# Fitting a nanobody to a zinc ribbon protein

A glutamate juts from a helix of the target, a zinc ribbon domain-containing protein from Bacteroidota, and meets the backbone of a nanobody loop. That nanobody is the binder we will modify. Every structure and outcome here reflects a computer prediction of the interface, not a laboratory measurement.

Target sequence: MEVSMEREQVDYILVYFSYLMTSDEALALRHCTSSEKLATMTEGDREKMTPIYLSKGWLTDEKDALDLLKDGIDRFYQNVAERIMAEHADKVFMNKCPKCGRLARTPKARQCGHCGNEWR

Starting nanobody: EVQLVESGGGLVQAGGFLRLSCELRGSGKADVVTAWFRQAPGKEREFVAGMGALKISAEFVKGRFTISRDNAKSTVYLQMSSLKPEDTAIYFCARFVLNRSRGTLKFEEYWGRGTQVTVSS

Modelled complex:
């Protein structure tokens, strides 16, 4: 049975605990976001920017990184978040509201953005 | 040999809905960006929405078009709602992929032949 985290939890982990990604995971994500950004540019801007992106290592042909993307980006995000929780749960603070159970906006928040409850 | 086949275009009244499909034929990889562009007569081709690391859409379609992917069918969809006469254009599917050619990395573009969308008032 596949374990599925809620998208809110996945996004929270990837925003605030991305330093726990492996090198291959970080490279795969950068490749995807860089490729998307290049694709949205005009043809002229894309021609100018592609060599720069390549020189900075923001695009990759490394197989180990690209294999992480084989089932698509949503599955990739899920897999990364699940791996982080499986291997580094002790470093991940899931700042859940004690009243409503929803994640606070940030790990350091003292107020729930969903129900308004405050805690210390 | 990569081939992109668009379908789903047609004539629809303003306010209507269409779903465009982009089928990937030949060698395709999940690590590439697939995007929709459109070109109206006398205008330059413009980005509409993309599927890669993120689902990204252009500001002029915000909230009206949704991009999605079915990896089992090797197909990317553009769900279009609340269509306006201004959306009339040929819609193209494109793929962007980093390939190595003769030792040099190149960000290559592959384009379909397009599908016509016509929105009447």
């Amino acid at each position: 049975m596949e374990v599925s985290m809620e998208r809110e939890q996945v996004d929270y982990i990837l925003v605030y605990f991305s330093y726990l990604m492996t090198s291959d995971e970080a490279l795969a994500l950068r490749h995807c976001t860089s490729s998307e950004k290049l694709a949205t540019m005009t043809e002229g801007d894309r021609e100018k920017m592609t060599p720069i992106y390549l020189s900075k290592g923001w695009l990759t042909d490394e197989k180990d990184a690209l294999d992480l993307l084989k089932d698509g980006i949503d599955r990739f995000y899920q897999n990364v978040a699940e791996r982080i929780m499986a291997e580094h749960a002790d470093k991940v603070f899931m700042n859940k509201c004690p009243k409503c159970g929803r994640l606070a906006r940030t790990p350091k928040a003292r107020q729930c953005g969903h129900c308004g409850n405050e805690w210390r | 040999e990569v081939q992109l086949v668009e379908s789903g275009g047609g004539l629809v009244q303003a306010g209507g809905f269409l779903r465009l499909s982009c089928e990937l034929r030949g060698s395709g990889k999940a690590d590439v960006v697939t995007a929709w562009f459109r070109q109206a007569p006398g205008k330059e081709r413009e980005f509409v929405a993309g599927m890669g690391a993120l689902k990204i859409s252009a500001e002029f379609v915000k909230g009206r078009f949704t991009i999605s992917r079915d990896n089992a069918k090797s197909t990317v969809y553009l769900q279009m709602s609340s269509l306006k006469p201004e959306d009339t254009a040929i819609y193209f599917c494109a793929r962007f992929v980093l390939n190595r050619s003769r030792g040099t990395l190149k960000f290559e573009e592959y384009w379909g032949r397009g599908t016509q969308v016509t929105v009447s008032s």

Numbering runs sequentially along each chain, with no antibody scheme, and residues belong to the binder unless called the target's. The glutamate is target E36, which hydrogen-bonds to the CDR2 backbone. Nearby, V33 in CDR1 rests against the same helix, while CDR3 reaches target R46 and D61. Each step starts from the best design so far and is judged against it.

## The loops along the target's helices

In the computational model, does D31I/A53Y/F96E tighten or loosen the complex? It loosens it greatly, so the starting design stays. Originally D31 grazes target H31 and L66, A53 nestles against target C32 and I73, and F96 lies against target A39 and R46. The variant has no reliable placement, so its contacts cannot be read. Tyrosine may crowd alanine's niche, or glutamate may be a poor substitute for a nonpolar ring.

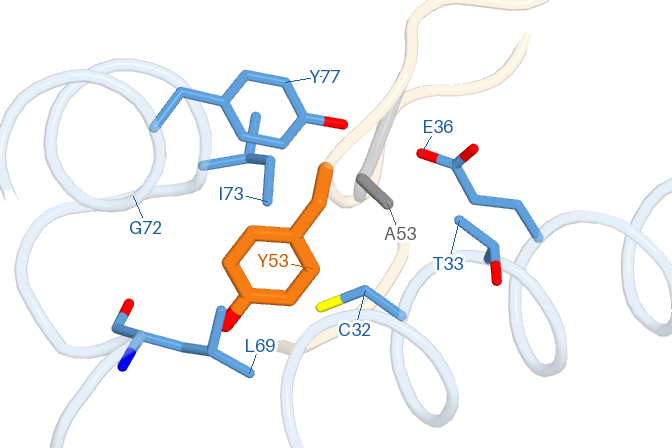
A53Y near target C32, E36, I73 and Y77, with the variant laid onto the earlier pose, the old side chain gray, the new one orange and target residues blue. Dashes in these pictures mark polar contacts in a single prediction; the text counts only contacts that most of the models share.

With D31F/F96I/F107W, is the binder predicted to become less sticky? No, it becomes stickier, and all three mutations carry forward. W107 keeps phenylalanine's contacts with target S35, L38 and R46 and adds a hydrogen bond to target T50, which an indole NH can make and a phenyl ring cannot. I96 still touches target A39 and R46, while F31 finds no consistent partner. The new bond is a plausible contributor, though the mutations are not tested separately.

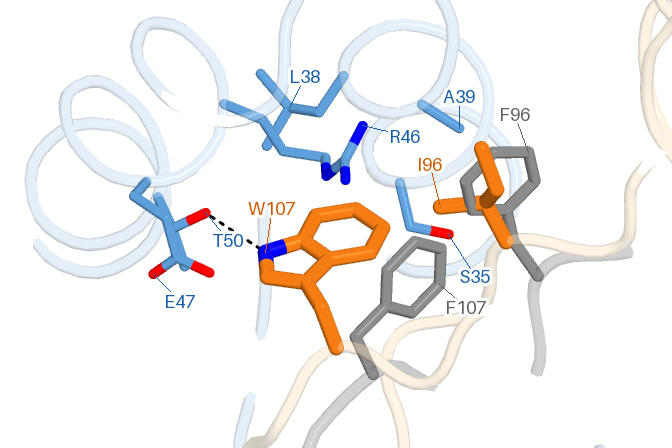
F107W and F96I among target S35, L38, A39, R46 and T50, with the old binder laid onto the new pose.

## CDR2 and its neighbours at target E36

How does G52R affect the computed favourability of binding? It goes down, and G52 stays. The glycine only brushes target E36 and I73. Arginine touches target E36 without forming a salt bridge, while L54 loses its backbone hydrogen bond to that glutamate and I56 leaves target T40. The long side chain probably pushes the loop out of position.

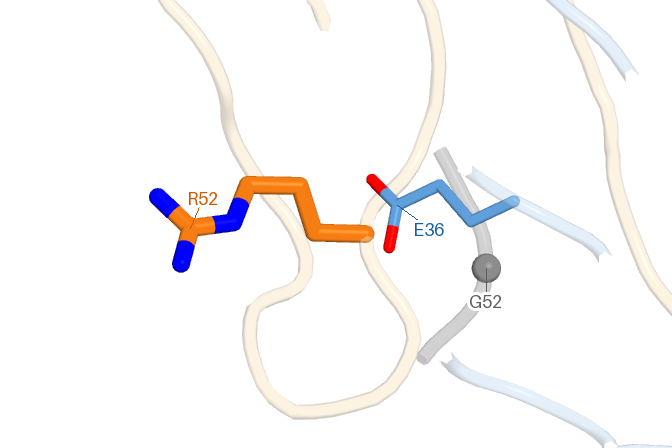
G52R beside target E36, with the old binder laid onto the new pose.

Is A53V/L54G/E109D a predicted gain-of-affinity change? Yes, affinity improves, and this becomes the best design so far. V53 sits against target C32 and T33, where alanine touched target I73. G54 gives up leucine's contacts with target T33 and K37, but both positions keep their backbone bonds to target E36. D109, like the glutamate before it, pairs with target R46 near the like-charged target E43. F31 now settles against target C32 and I73, so the gain may reflect closer seating of CDR1 and CDR2 together.

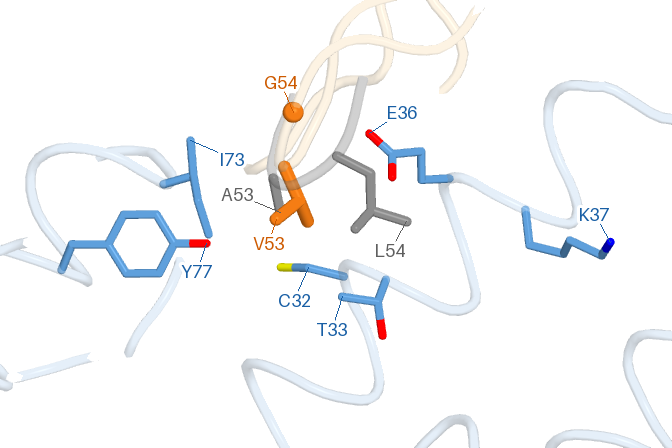
A53V and L54G beside target C32, T33, E36, K37 and I73.

Does V53I/G54H/R100K tighten or loosen the modelled complex? Neither to any clear degree, so it is not kept. I53 trades target T33 for target I73, and H54 adds a hydrogen bond to target E36. K100, like arginine, bonds to the backbone of target D61 and touches target L66. The main contacts survive, and the extra ones bring no evident net benefit.

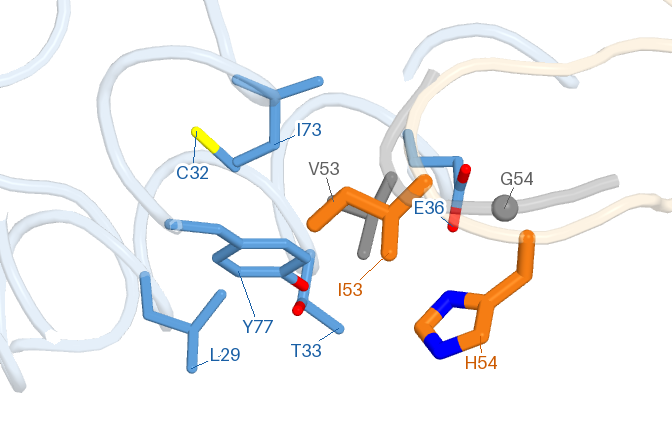
V53I and G54H near target C32, T33, E36 and I73.

With V33I, does the model make the binder less sticky? No, it is about equally sticky, and V33 stays. Either side chain rests against target E36 and A39. V32 gains contact with target S35 and E36, but F31 loses target C32 and I73, so the added carbon seems merely to redistribute contacts.

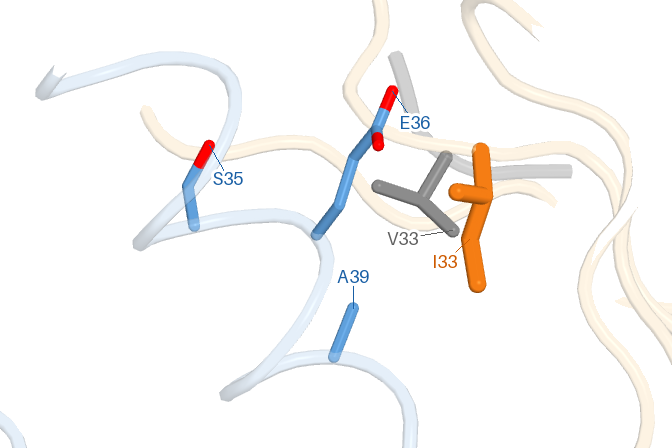
V33I facing target S35, E36 and A39.

## CDR3 and the flanking loops

What does W107L do to the predicted favourability of binding? It lowers it, so tryptophan is retained. Leucine reaches target L38, R46 and T50, but misses target S35 and cannot hydrogen-bond to the threonine. The binder also shifts, pulling F31 away from target C32 and I73. This lone mutation suggests that tryptophan's breadth, its NH or both help seat the whole nanobody.

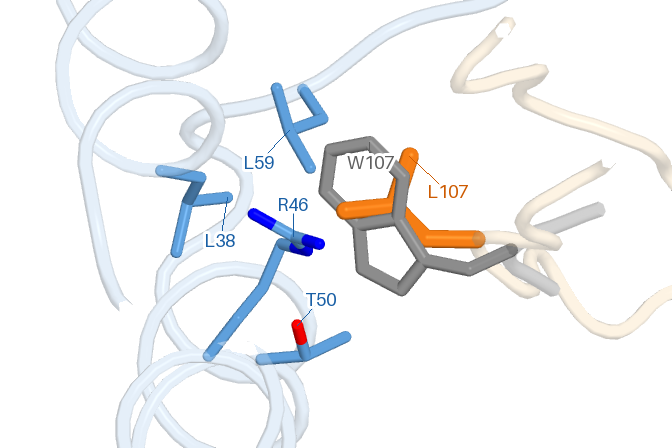
W107L near target L38, R46, T50 and L59, with the old binder laid onto the new pose.

Does V53H/I96D/D109Q gain affinity in the prediction? No, it loses a great deal and is discarded. H53 leaves target C32 and T33 and reaches toward target R7, D11, I73 and Y77. D96 exchanges a nonpolar contact with target A39 for a salt bridge to target R46, while Q109 keeps only a hydrogen bond to that arginine. F31 again loses target C32 and I73. New polar bonds apparently fail to repay the lost fit. As in the first step, a ring at 53 comes with an acid at 96, so their effects cannot be separated.

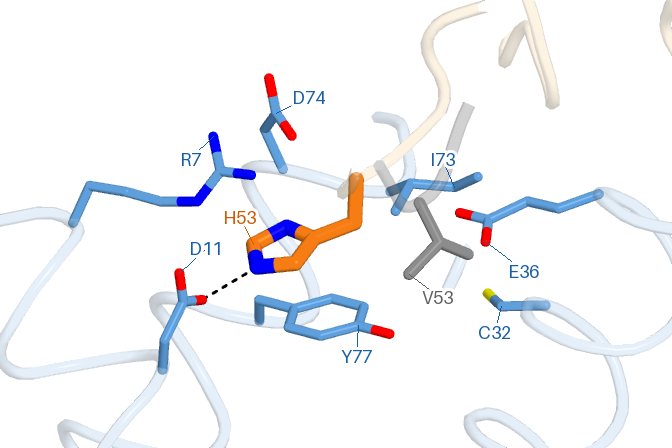
V53H among target R7, D11, C32, E36, I73 and Y77.

In the model, does G103A tighten or loosen the complex? Neither; it is essentially unchanged, and G103 stays. Both residues only skim target D61, so the added methyl has little to act on.

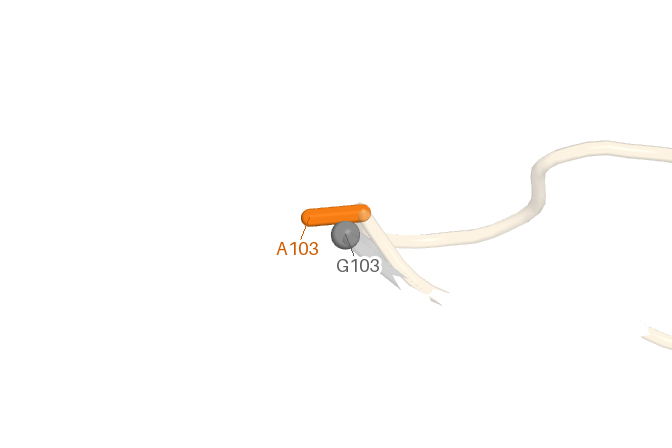
G103A, with no target residue close enough to be drawn.

Is the A30G/F31M/R100E variant expected to be less sticky? Yes, and it is set aside. The binder adopts a different pose, in which M31 meets target W58 instead of phenylalanine's partners, target C32, S35 and I73. G30 has no stable contact, where alanine grazed target L69, K70 and G72. E100 loses arginine's hold on target D61 and L66, perhaps because a carboxylate cannot donate a hydrogen bond and is repelled by the aspartate.

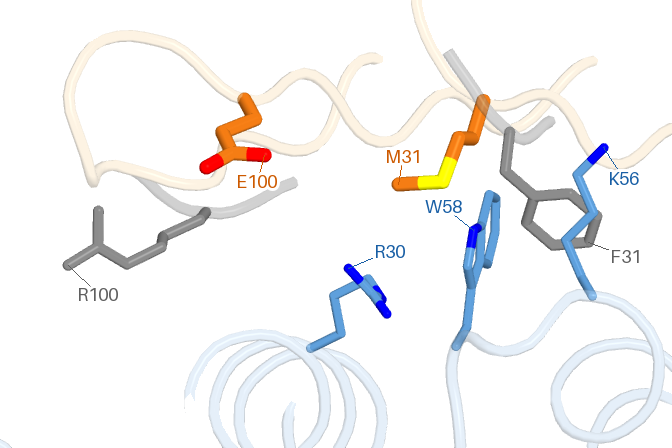
F31M and R100E with target R30, K56 and W58, the old binder laid onto the new pose.

How does the computed favourability of binding respond to I56E/L98Y/R100T? It falls steeply, and nothing is kept. E56 retains isoleucine's contacts with target E36 and T40 but brings two negative charges together. Y98 adds target T50 to leucine's partners, target H31 and L59, while L105 loses target H31. The short T100 drops the bond to target D61 and hardly reaches target L66. Repulsion, crowding and the lost bond could each contribute.

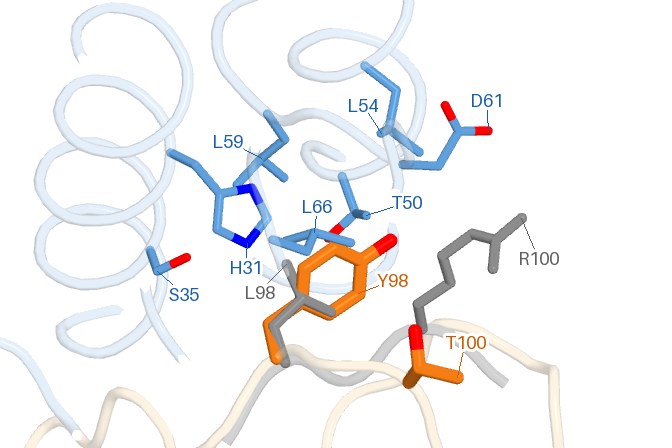
L98Y and R100T near target H31, T50, L59, D61 and L66.

## CDR1 and CDR2 at the edges of the site

Is I56G a gain-of-affinity substitution in the model? No, it reduces predicted affinity, so I56 stays. Isoleucine covers target E36 and T40, whereas glycine makes no lasting contact. The position appears to need a side chain that reaches the helix.

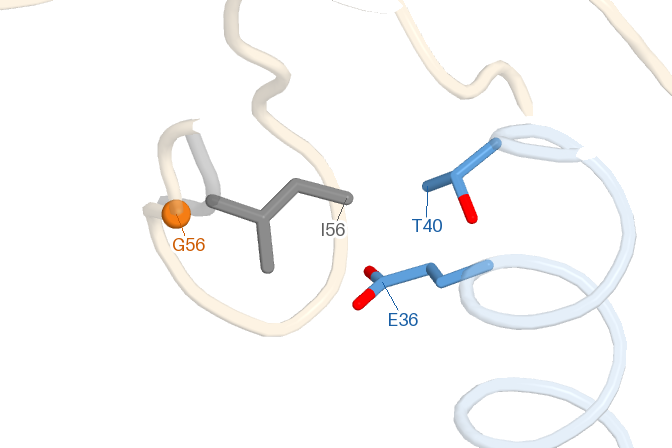
I56G opposite target E36 and T40.

Does A30G alone tighten or loosen the computed complex? It tightens it, giving a new best design so far. Alanine only grazes target L69, K70 and G72, but glycine forms a backbone-to-backbone hydrogen bond with target K70. Losing the methyl probably lets the chain approach or turn as that bond requires. The earlier loss with A30G/F31M/R100E therefore likely involves the other mutations.

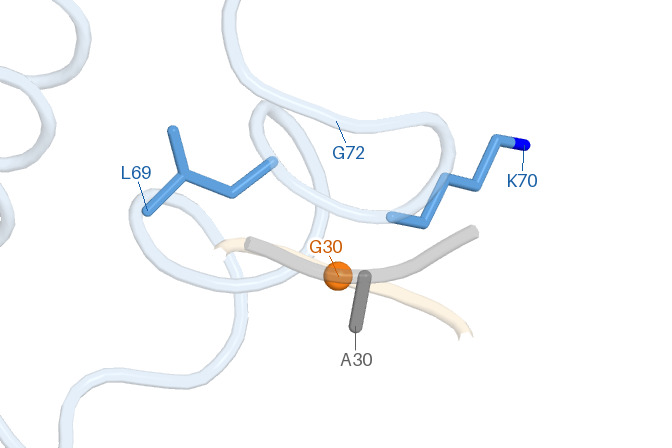
A30G beside target L69, K70 and G72.

With I56R, does predicted stickiness drop? No, it stays about level, and isoleucine remains. Arginine preserves the contact with target E36 and adds a salt bridge to it, while V53 loses its nonpolar contact with that residue. The cost of shedding water from both charges may cancel the attraction.

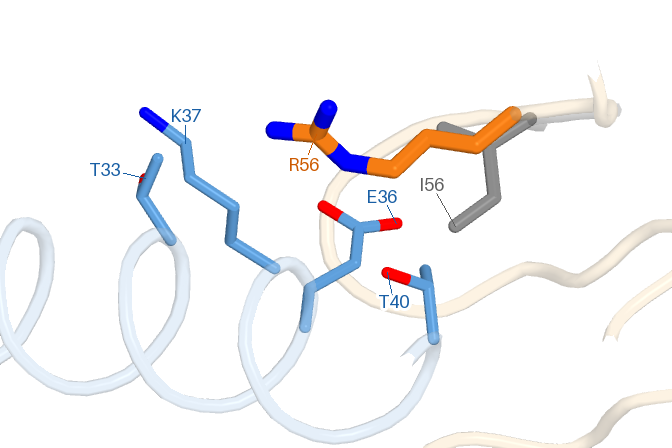
I56R near target T33, E36, K37 and T40.

How is the modelled favourability of binding affected by V33I/G54S/I56R? It is largely unaffected, and the variant is not adopted. I33 adds target S35 to valine's contacts, just as F31 loses it. S54 adds a hydrogen bond to target E36, and R56 forms its salt bridge and touches target K37. Once more, extra polar bonds to the glutamate bring no clear gain.

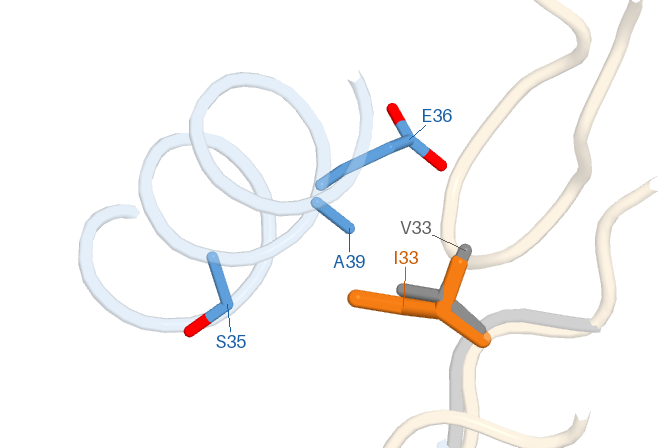
V33I against target S35, E36 and A39.

## The whole interface

The best design overall carries A30G/D31F/A53V/L54G/F96I/F107W/E109D. It is predicted to bind far better than the start, with a confidently modelled interface.

Final nanobody: EVQLVESGGGLVQAGGFLRLSCELRGSGKGFVVTAWFRQAPGKEREFVAGMGVGKISAEFVKGRFTISRDNAKSTVYLQMSSLKPEDTAIYFCARIVLNRSRGTLKWEDYWGRGTQVTVSS

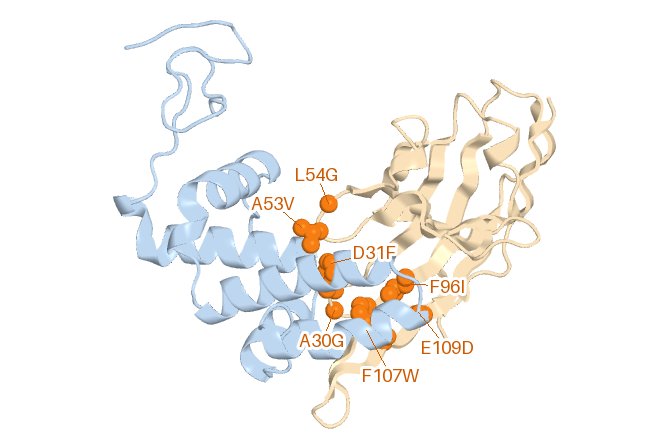
The final complex, with the target pale blue, the binder pale orange and side chains that differ from the start as orange spheres.

Around target E36, the predictions favor backbone hydrogen bonds from positions 53 and 54, with glycine at 52 and a modest aliphatic residue at 53. Position 56 needs a side chain that covers the glutamate, and isoleucine or arginine serves. In CDR1, glycine at 30 bonds to target K70, phenylalanine at 31 lies against target C32, S35 and I73, and valine or isoleucine fits at 33.

In CDR3, the predictions favor tryptophan at 107, spanning target S35, L38 and R46 and bonding to target T50. The best design surrounds it with nonpolar residues at 96, 98 and 105, an acid at 109 for target R46, and a long basic side chain at 100 for the backbone of target D61.

The clearest changes to avoid, each predicted to weaken binding alone, are arginine at 52, glycine at 56 and leucine at 107. Rings at 53, acids at 56 or 96, and loss of the basic residue at 100 are also suspect, though they appear only alongside other mutations.